Researcher: The target is aminodeoxychorismate/anthranilate synthase component II from a Bacteroidota bacterium: MLLLIDNYDSFTYNLSDYFYQLEQEQLIIRNDEKDAEELSAFNFSGIVLSPGPGTPQNSGNLMKIIEYWHEKVPILGICLGHQALGCYFGAKLIKTHFPMHGKISETELKKHPMWNDIPNKINVCRYHSLAIDISKCNNITQTAVCSNDNINMAFAHKYLPIWGIQFHPEAILTEYGLQILKNWLNAFILHKK

The starting binder is this nanobody, numbered sequentially along its chain: QVQLVESGGGSVQAGGSLRLSCAASGSLSRFSELAWFRQAPGKGREGVAVIGAYIIYLDAVKGRFTISQDNAKNTLYLQMNSLKPEDTAMYYCAARPKRLVLPGFKNKKGSVYWGQGTQVTVSS

Folding the sequences together gives this model.
Amino acid sequence: MLLLIDNYDSFTYNLSDYFYQLEQEQLIIRNDEKDAEELSAFNFSGIVLSPGPGTPQNSGNLMKIIEYWHEKVPILGICLGHQALGCYFGAKLIKTHFPMHGKISETELKKHPMWNDIPNKINVCRYHSLAIDISKCNNITQTAVCSNDNINMAFAHKYLPIWGIQFHPEAILTEYGLQILKNWLNAFILHKK
Amino acid sequence: QVQLVESGGGSVQAGGSLRLSCAASGSLSRFSELAWFRQAPGKGREGVAVIGAYIIYLDAVKGRFTISQDNAKNTLYLQMNSLKPEDTAMYYCAARPKRLVLPGFKNKKGSVYWGQGTQVTVSS
């Protein structure tokens, strides 16, 4: 069973629906409903951190949940969740030059298992005014970048089963969104023979 | 079960206009995303426009196409102005439900509902 942390996102159910299509049961909890210790009563196979408004630091228990769980289970962070994971590992939260209030961007994908069965350039939906600068982070690696503005679009932790994605794989116009989520499940969650 | 039926396709000269309609069998308020896609011969399907958290257009159609909806008529529209030969394609409407698929129901095609498509042909 996955834990899906809902950061009060308008489209959390789109993300949850993709995981149901991938046959994953989920507990959906808002970022301020339970603390990390209360959540420890459950046996989660992984945690998904949703998009949401605002900053990682102002998102209820989000940063405390990351602190408690980051060495215990796989974690996937989307948009706000990507920013929160990045900041936890030393990334700097920055403002984009222009806020992205919905844009399709071509994103360059670096060679990495998170992009298995995906072309090296895809069109993705972006809904963000904040991003992260990971240039000084020793333990996370850039796995995707937007060609036009050089904003980090994804990262992977070098040692922990933790991925972050700035764009929205759950958006209908994001290419290969379901495959991206399947790749995370296959890498860390599914123990298939 | 949701049915989506496109209409309004046809042939038009370059520079002309068409308005595509997508009639839904029920309320549009049930959907989190309403979108138009197109597929030209020999090419992959591409997203054209969506009404979701924001309204988004493919760069190639921005300023020429307008997506809109009429909730009273349960109909999604695509107003296409200043049409070009490269806009020639089969156009599909798509809708993503706000709610999850019923528990225990496995759908390998995903939760997005698709119309059958309507052909748009733009001659030079």
């Amino acid at each position: 069973m996955l834990l899906l942390i809902d950061n009060y996102d308008s489209f959390t159910y789109n993300l949850s629906d993709y995981f149901y299509q991938l046959e994953q049961e989920q507990l959906i909890i808002r970022n301020d409903e339970k603390d990390a210790e209360e959540l420890s009563a459950f046996n989660f196979s992984g945690i998904v951190l949703s998009p949401g408004p605002g900053t990682p630091q102002n998102s209820g228990n989000l940063m405390k949940i990351i602190e408690y769980w980051h060495e215990k289970v796989p974690i996937l962070g989307i948009c706000l969740g990507h920013q929160a994971l990045g900041c936890y590992f030393g990334a700097k939260l920055i403002k984009t030059h222009f806020p992205m209030h919905g844009k399709i961007s071509e994103t360059e994908l670096k060679k990495h298992p998170m992009w298995n069965d995906i072309p090296n350039k895809i069109n993705v939906c972006r809904y963000h005014s904040l991003a992260i600068d990971i240039s000084k982070c020793n333990n996370i690696t850039q796995t995707a970048v937007c060609s036009n503005d050089n904003i980090n679009m994804a990262f992977a932790h070098k040692y922990l089963p933790i991925w972050g994605i700035q764009f929205h794989p759950e958006a209908i116009l994001t290419e290969y969104g379901l495959q991206i989520l399947k790749n995370w499940l296959n890498a860390f969650i599914l123990h298939k023979k | 079960q949701v049915q989506l039926v496109e209409s309004g396709g046809g042939s038009v000269q370059a520079g002309g206009s068409l308005r595509l309609s997508c009639a839904a069998s029920g309320s549009l308020s049930r959907f989190s995303e309403l979108a138009w896609f197109r597929q030209a011969p020999g090419k992959g399907r591409e997203g054209v426009a969506v009404i979701g958290a924001y309204i988004i257009y493919l760069d190639a159609v921005k300023g020429r196409f307008t997506i809109s909806q009429d909730n009273a008529k349960n109909t999604l529209y695509l107003q296409m102005n200043s049409l070009k030969p490269e806009d020639t394609a089969m156009y599909y409407c798509a809708a993503r439900p706000k709610r999850l698929v019923l528990p225990g129901f496995k759908n390998k095609k995903g939760s997005v509902y698709w119309g059958q498509g309507t052909q748009v042909t733009v001659s030079s």

Modeller: Every structure and binding outcome here is a computed prediction, not a measurement.

Researcher: The first trial makes Arg99Leu and Lys109Glu in the binder's CDR3, where neither original residue holds a steady target contact. Does that raise, lower or preserve binding?

Modeller: It raises predicted binding, and this becomes the incumbent. Leu99 packs against the target's Tyr13 and Asp17, while Glu109 stays unengaged. The added packing may outweigh a new like-charge approach between binder Lys62 and target Lys103, though neither substitution is tested alone.

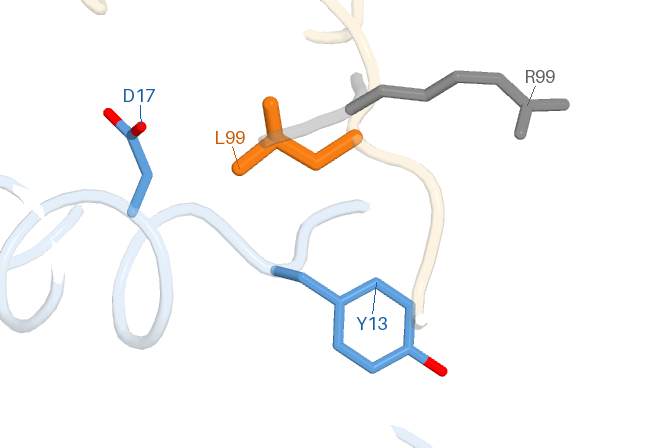
Arg99Leu beside target Tyr13 and Asp17, with the old side chain gray, the new one orange and target residues blue. Only one of the repeated predictions is pictured each time, with dashes for its possible hydrogen bonds; the text counts only contacts that most of the models share.

Researcher: Binder Pro97, in CDR3, also lacks a steady contact. What would you expect from Pro97Arg?

Modeller: Expect stronger binding, probably, so it is carried forward. Arg97 makes no steady contact either, leaving the gain unexplained.

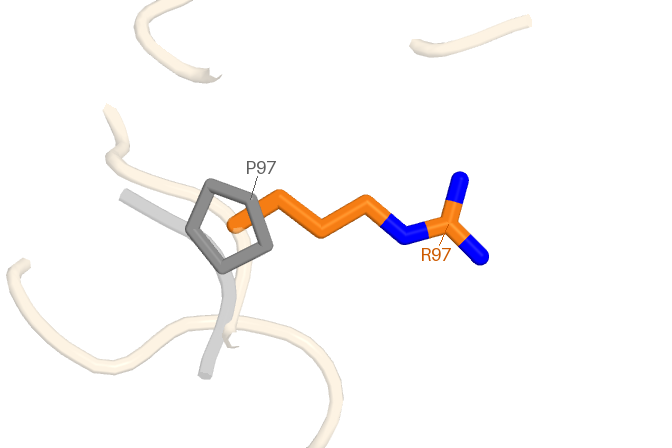
Pro97Arg, with no target residue close enough to draw.

Researcher: In CDR2, binder Tyr54 packs against target His101 and Tyr127. How would affinity compare with Tyr54Glu?

Modeller: Predicted affinity is comparable, and the incumbent stays. Glutamate reaches the same two residues, suggesting that an aromatic ring is dispensable here.

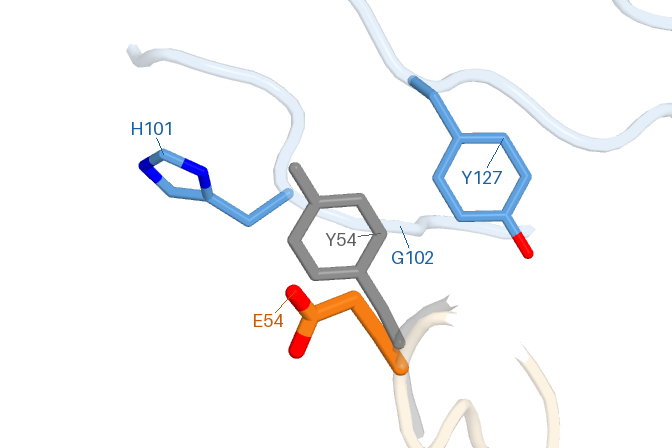
Tyr54Glu beside target His101, Gly102 and Tyr127.

Researcher: Would Glu33Leu with Tyr57Met mature affinity? The binder's CDR1 Glu33 packs against target Phe11, Ala171 and Ile172, and hydrogen-bonds to Asn14 and the Ile172 backbone. Its CDR2 Tyr57 just grazes target Ile104.

Modeller: No, predicted affinity erodes sharply, and the binder has no reliable placement. Leucine cannot make glutamate's hydrogen bonds, a plausible cause, although Met57 may contribute.

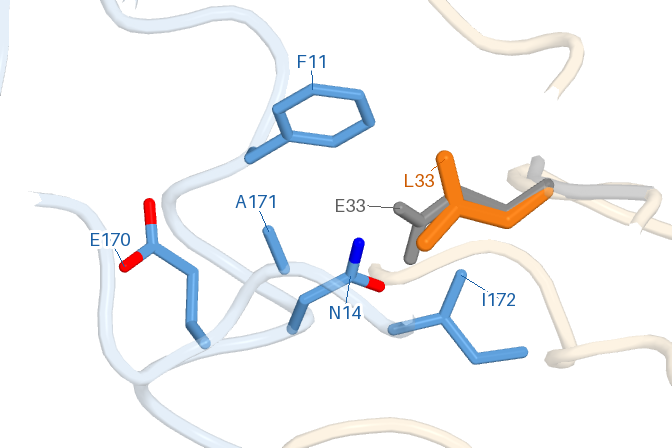
Glu33Leu, laid onto the incumbent's pose, near target Phe11, Asn14 and Ile172.

Researcher: What would Tyr57Glu with Val112Tyr do to binding? Besides the binder's lightly engaged Tyr57, this replaces a CDR3 valine resting on target Ile172.

Modeller: Probably weaken it greatly. No convincing complex emerges. Tyrosine might be too bulky beside target Ile172, or losing the binder's Tyr57 might unsettle CDR2.

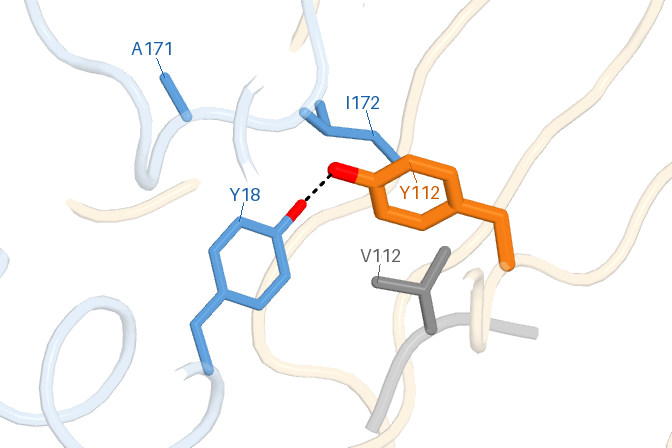
Val112Tyr near target Tyr18, Ala171 and Ile172.

Researcher: Next, Tyr54Glu returns with Leu100Lys, which replaces a CDR3 leucine without steady contacts. Does binding rise, fall or hold?

Modeller: It is predicted to hold, so the incumbent stays. Glu54 again meets target His101 and Tyr127, and Lys100 finds no partner. Binder Leu58 loses its packing on target Ile104 without evident cost. Since Tyr54Glu alone is neutral, Leu100Lys seems so too.

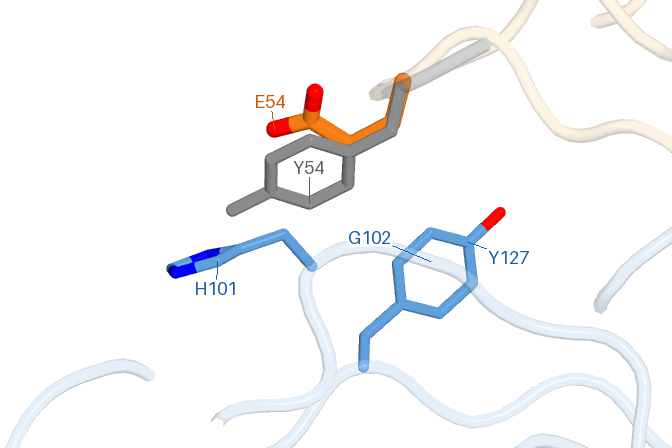
Tyr54Glu near target His101, Gly102 and Tyr127.

Researcher: What would you expect from Ala53Leu with Arg96Gln? The binder's CDR2 Ala53 touches target Phe11. Its CDR3 Arg96 packs against target Asn14 and Tyr18, hydrogen-bonding to Tyr18 and the Glu170 backbone.

Modeller: Expect weaker binding, likely. Leu53 adds contact with target Tyr127, but Gln96 keeps only the backbone bond. Binder Glu33 also loses its bond to target Asn14, and binder Val50 its packing on target Ile172. Arginine's reach and multiple hydrogen-bond donors may be what this site needs.

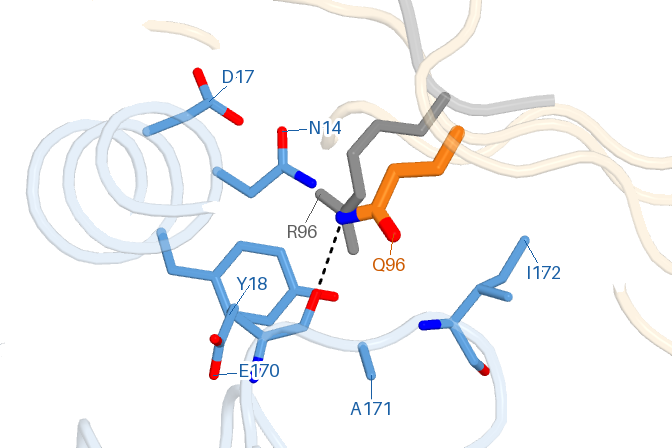
Arg96Gln near target Asn14, Tyr18 and Glu170.

Researcher: How would affinity compare if Tyr54Thr replaced the binder's ring against target His101 and Tyr127?

Modeller: It is roughly unchanged in the prediction, and the incumbent stays. Threonine trades that packing for a hydrogen bond to the target's His101 backbone, apparently an even exchange.

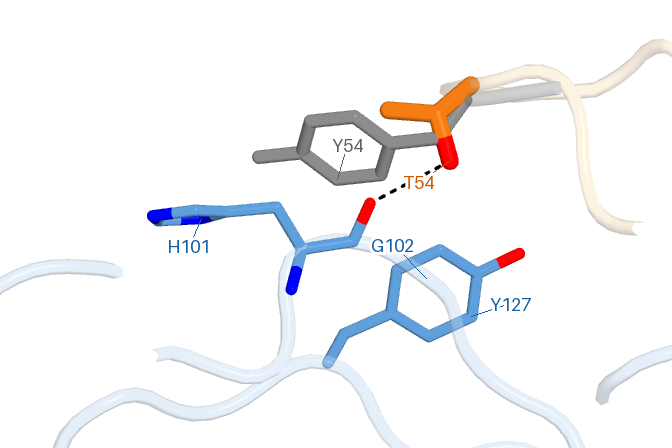
Tyr54Thr beside target His101, Gly102 and Tyr127.

Researcher: Would Gly52Phe with Leu99Ser mature affinity? The binder's CDR2 Gly52 has no steady contact, and its Leu99 now rests on target Asp17.

Modeller: No, it erodes predicted affinity. Phe52 meets target Phe11, but binder Ala53 loses that contact, and Ser99 only brushes target Tyr13 and Asp17. The new ring may merely displace its neighbour while serine covers less surface.

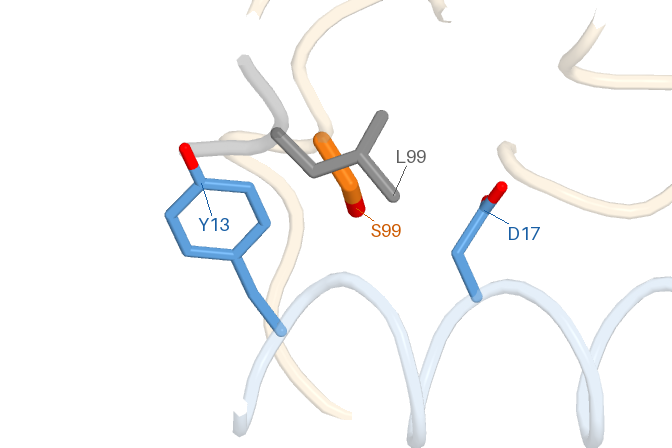
Leu99Ser beside target Tyr13 and Asp17.

Researcher: What would Tyr57Phe with Leu58Phe do? In the binder's CDR2, Tyr57 skims target Ile104 and Leu58 packs against it.

Modeller: Probably weaken binding. Both phenylalanines keep those contacts, and binder Ser111 gains a hydrogen bond to target Gln21, but binder Tyr54 slips off target His101. The contacts give no clear explanation.

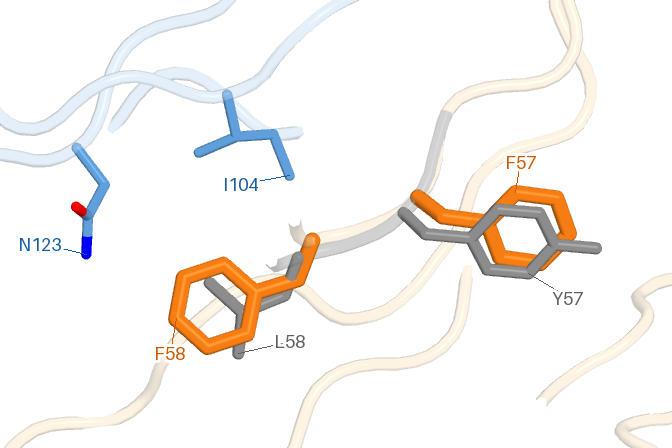
Leu58Phe and Tyr57Phe near target Ile104 and Asn123.

Researcher: The binder's CDR2 Asp59 forms a salt bridge with target Lys103, and its Leu99 lies against target Asp17. Does Asp59Ile with Leu99Asn raise, lower or preserve binding?

Modeller: It lowers predicted binding. The bridge disappears, Ile59 only grazes target Ile104, and Asn99 scarcely meets target Tyr13 and Asp17. Either loss could matter, though both polar replacements for Leu99 pack poorly.

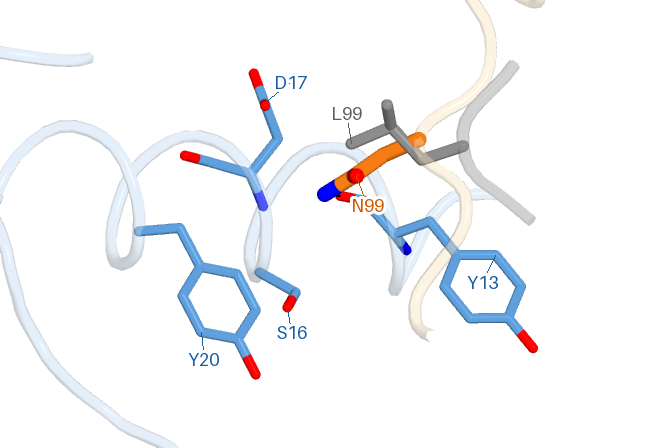
Leu99Asn near target Tyr13, Ser16, Asp17 and Tyr20.

Researcher: What would you expect from Arg96Tyr with Gly110Met? Binder Arg96 bonds to target Tyr18 and Glu170, while Gly110, also in CDR3, lightly touches target Asp17 and Gln21.

Modeller: Expect much weaker binding, with no dependable pose. A rigid tyrosine probably cannot reproduce arginine's bonding network, though the added bulk of Met110 could also interfere.

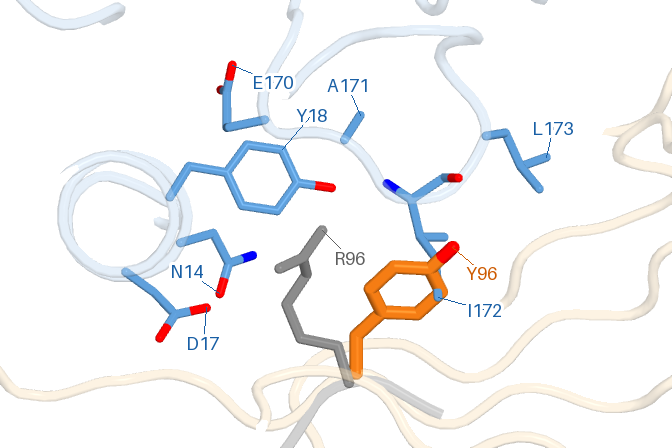
Arg96Tyr, laid onto the incumbent's pose, near target Asn14, Tyr18 and Glu170.

Researcher: How would affinity compare with Ser32Ile and Gly110Trp? The binder's CDR1 Ser32 brushes target Asn14, and its Gly110 skims target Asp17 and Gln21.

Modeller: Predicted affinity is lower, although Ile32 packs against target Phe11 and binder Ser111 bonds to target Gln21. Trp110 finds no steady partner. Perhaps the loop needs glycine's flexibility, but the contacts don't settle it.

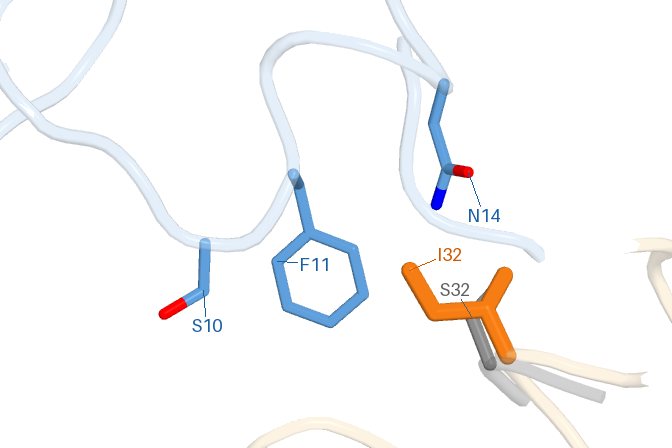
Ser32Ile near target Ser10, Phe11 and Asn14.

Researcher: Would Ile56Leu with Phe105Val mature affinity? The binder's CDR2 Ile56 packs against target Gly102, Lys103, Ile104 and Tyr127, and its CDR3 Phe105 grazes target Tyr20.

Modeller: Yes, it matures predicted affinity, and both substitutions join the incumbent. Leu56 keeps those contacts except Tyr127, and Val105 still grazes target Tyr20. Binder Leu58 and Asp59 lose their holds on target Ile104 and Lys103, respectively. Leucine's branching may fit better, but the contacts don't account for the gain.

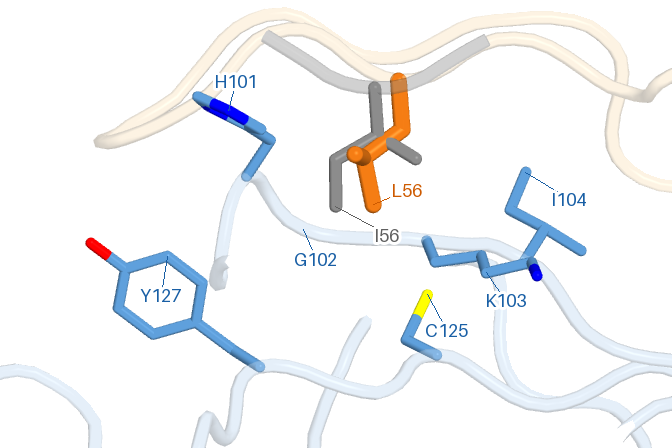
Ile56Leu beside target Gly102, Lys103, Ile104 and Tyr127.

Researcher: What would Leu56Ile with Pro103Arg do? Binder Leu56 covers target Gly102 through Ile104, and the binder's CDR3 Pro103 hardly touches target Tyr20.

Modeller: Probably weaken binding. Ile56 touches the same three residues, while Arg103 forms a salt bridge with Glu33. Since the target's position 33 is also glutamate, note that this partner is on the target. The bridge evidently brings no net gain, which fits a preference for Leu56 without isolating it.

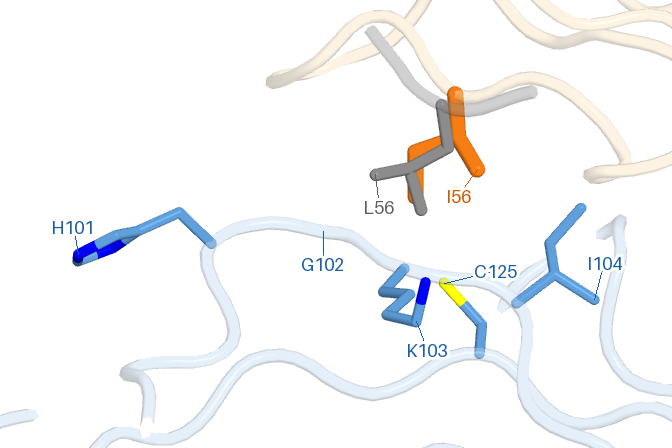
Leu56Ile beside target Gly102, Lys103 and Ile104.

Researcher: Does Glu33Asp with Gly110Tyr raise, lower or preserve binding? Binder Glu33 packs against target Phe11 and Ile172 and bonds to the latter's backbone, while binder Gly110 brushes target Asp17 and Gln21.

Modeller: It lowers predicted binding greatly, leaving no credible pose. Aspartate keeps the charge but may be too short for that bond. An earlier variant retains a pose with bulky Trp110, which points toward Asp33 without clearing Tyr110.

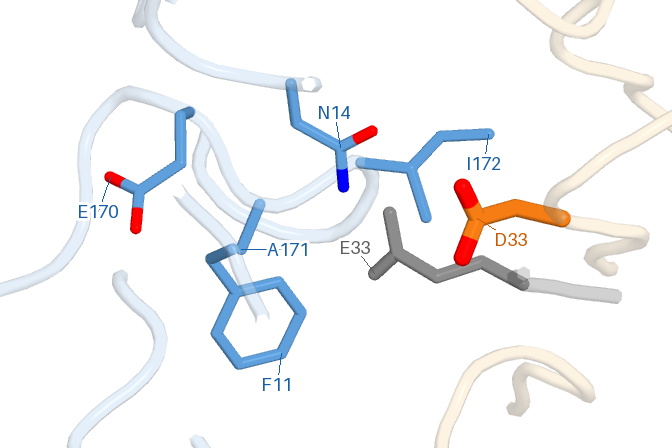
Glu33Asp near target Phe11, Asn14 and Ile172.

Researcher: What would you expect from Pro103Leu with Val112Ile? Binder Pro103 skims target Tyr20, and binder Val112 rests on target Ile172.

Modeller: Expect stronger binding, probably, making this the incumbent. Leu103 has no steady contact, while Ile112 keeps target Ile172 and also reaches Tyr18. One extra carbon may fill space where tyrosine would crowd, though the two substitutions share the credit.

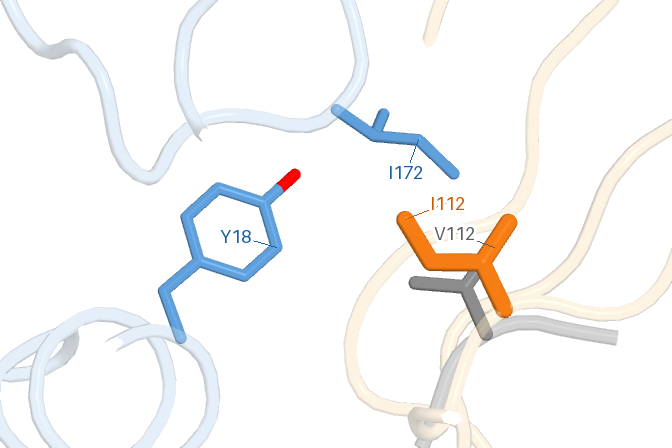
Val112Ile beside target Tyr18 and Ile172.

Researcher: Which design is best overall, and what does this target want?

Modeller: The last incumbent is predicted to bind far better than the start, with moderate confidence in its interface. It carries Ile56Leu, Pro97Arg, Arg99Leu, Pro103Leu, Phe105Val, Lys109Glu and Val112Ile: QVQLVESGGGSVQAGGSLRLSCAASGSLSRFSELAWFRQAPGKGREGVAVIGAYILYLDAVKGRFTISQDNAKNTLYLQMNSLKPEDTAMYYCAARRKLLVLLGVKNKEGSIYWGQGTQVTVSS

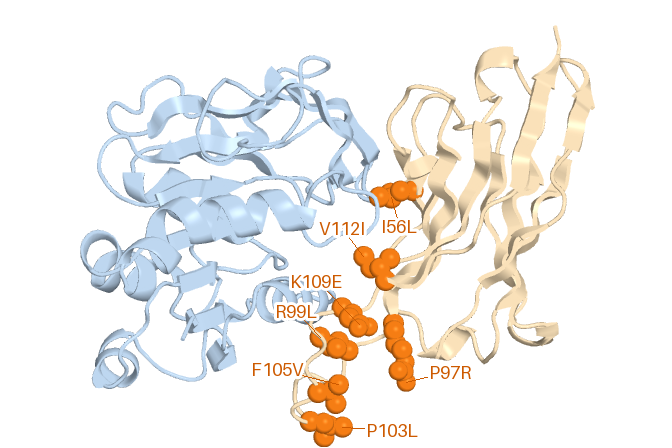
The final complex, target pale blue and binder pale orange, with side chains that differ from the start as orange spheres.

Modeller: The predictions favor a nonpolar cradle for the target's Ile172 and Leu173, formed by binder Ala35, Phe37, Val50 and Ile112. Beside it, they favor long, charged side chains. Binder Glu33 bonds to target Asn14 and the Ile172 backbone, and binder Arg96 to target Asp17, Tyr18 and the Glu170 backbone.

Binder position 56 suits leucine against target Gly102 through Ile104, while 54 tolerates tyrosine, glutamate or threonine. Leucine seems preferable at binder position 99, although its contact does not persist in the final model. There, binder Val101 and Leu102 cover target Tyr13, and binder Lys106 and Lys108 pair with target Glu25 and Glu23, respectively.

The predictions argue against replacing the binder's Glu33, Arg96 or Tyr57, enlarging its Gly110, or putting tyrosine at 112. Those warnings all come from paired substitutions, so the blame at any single position remains an inference.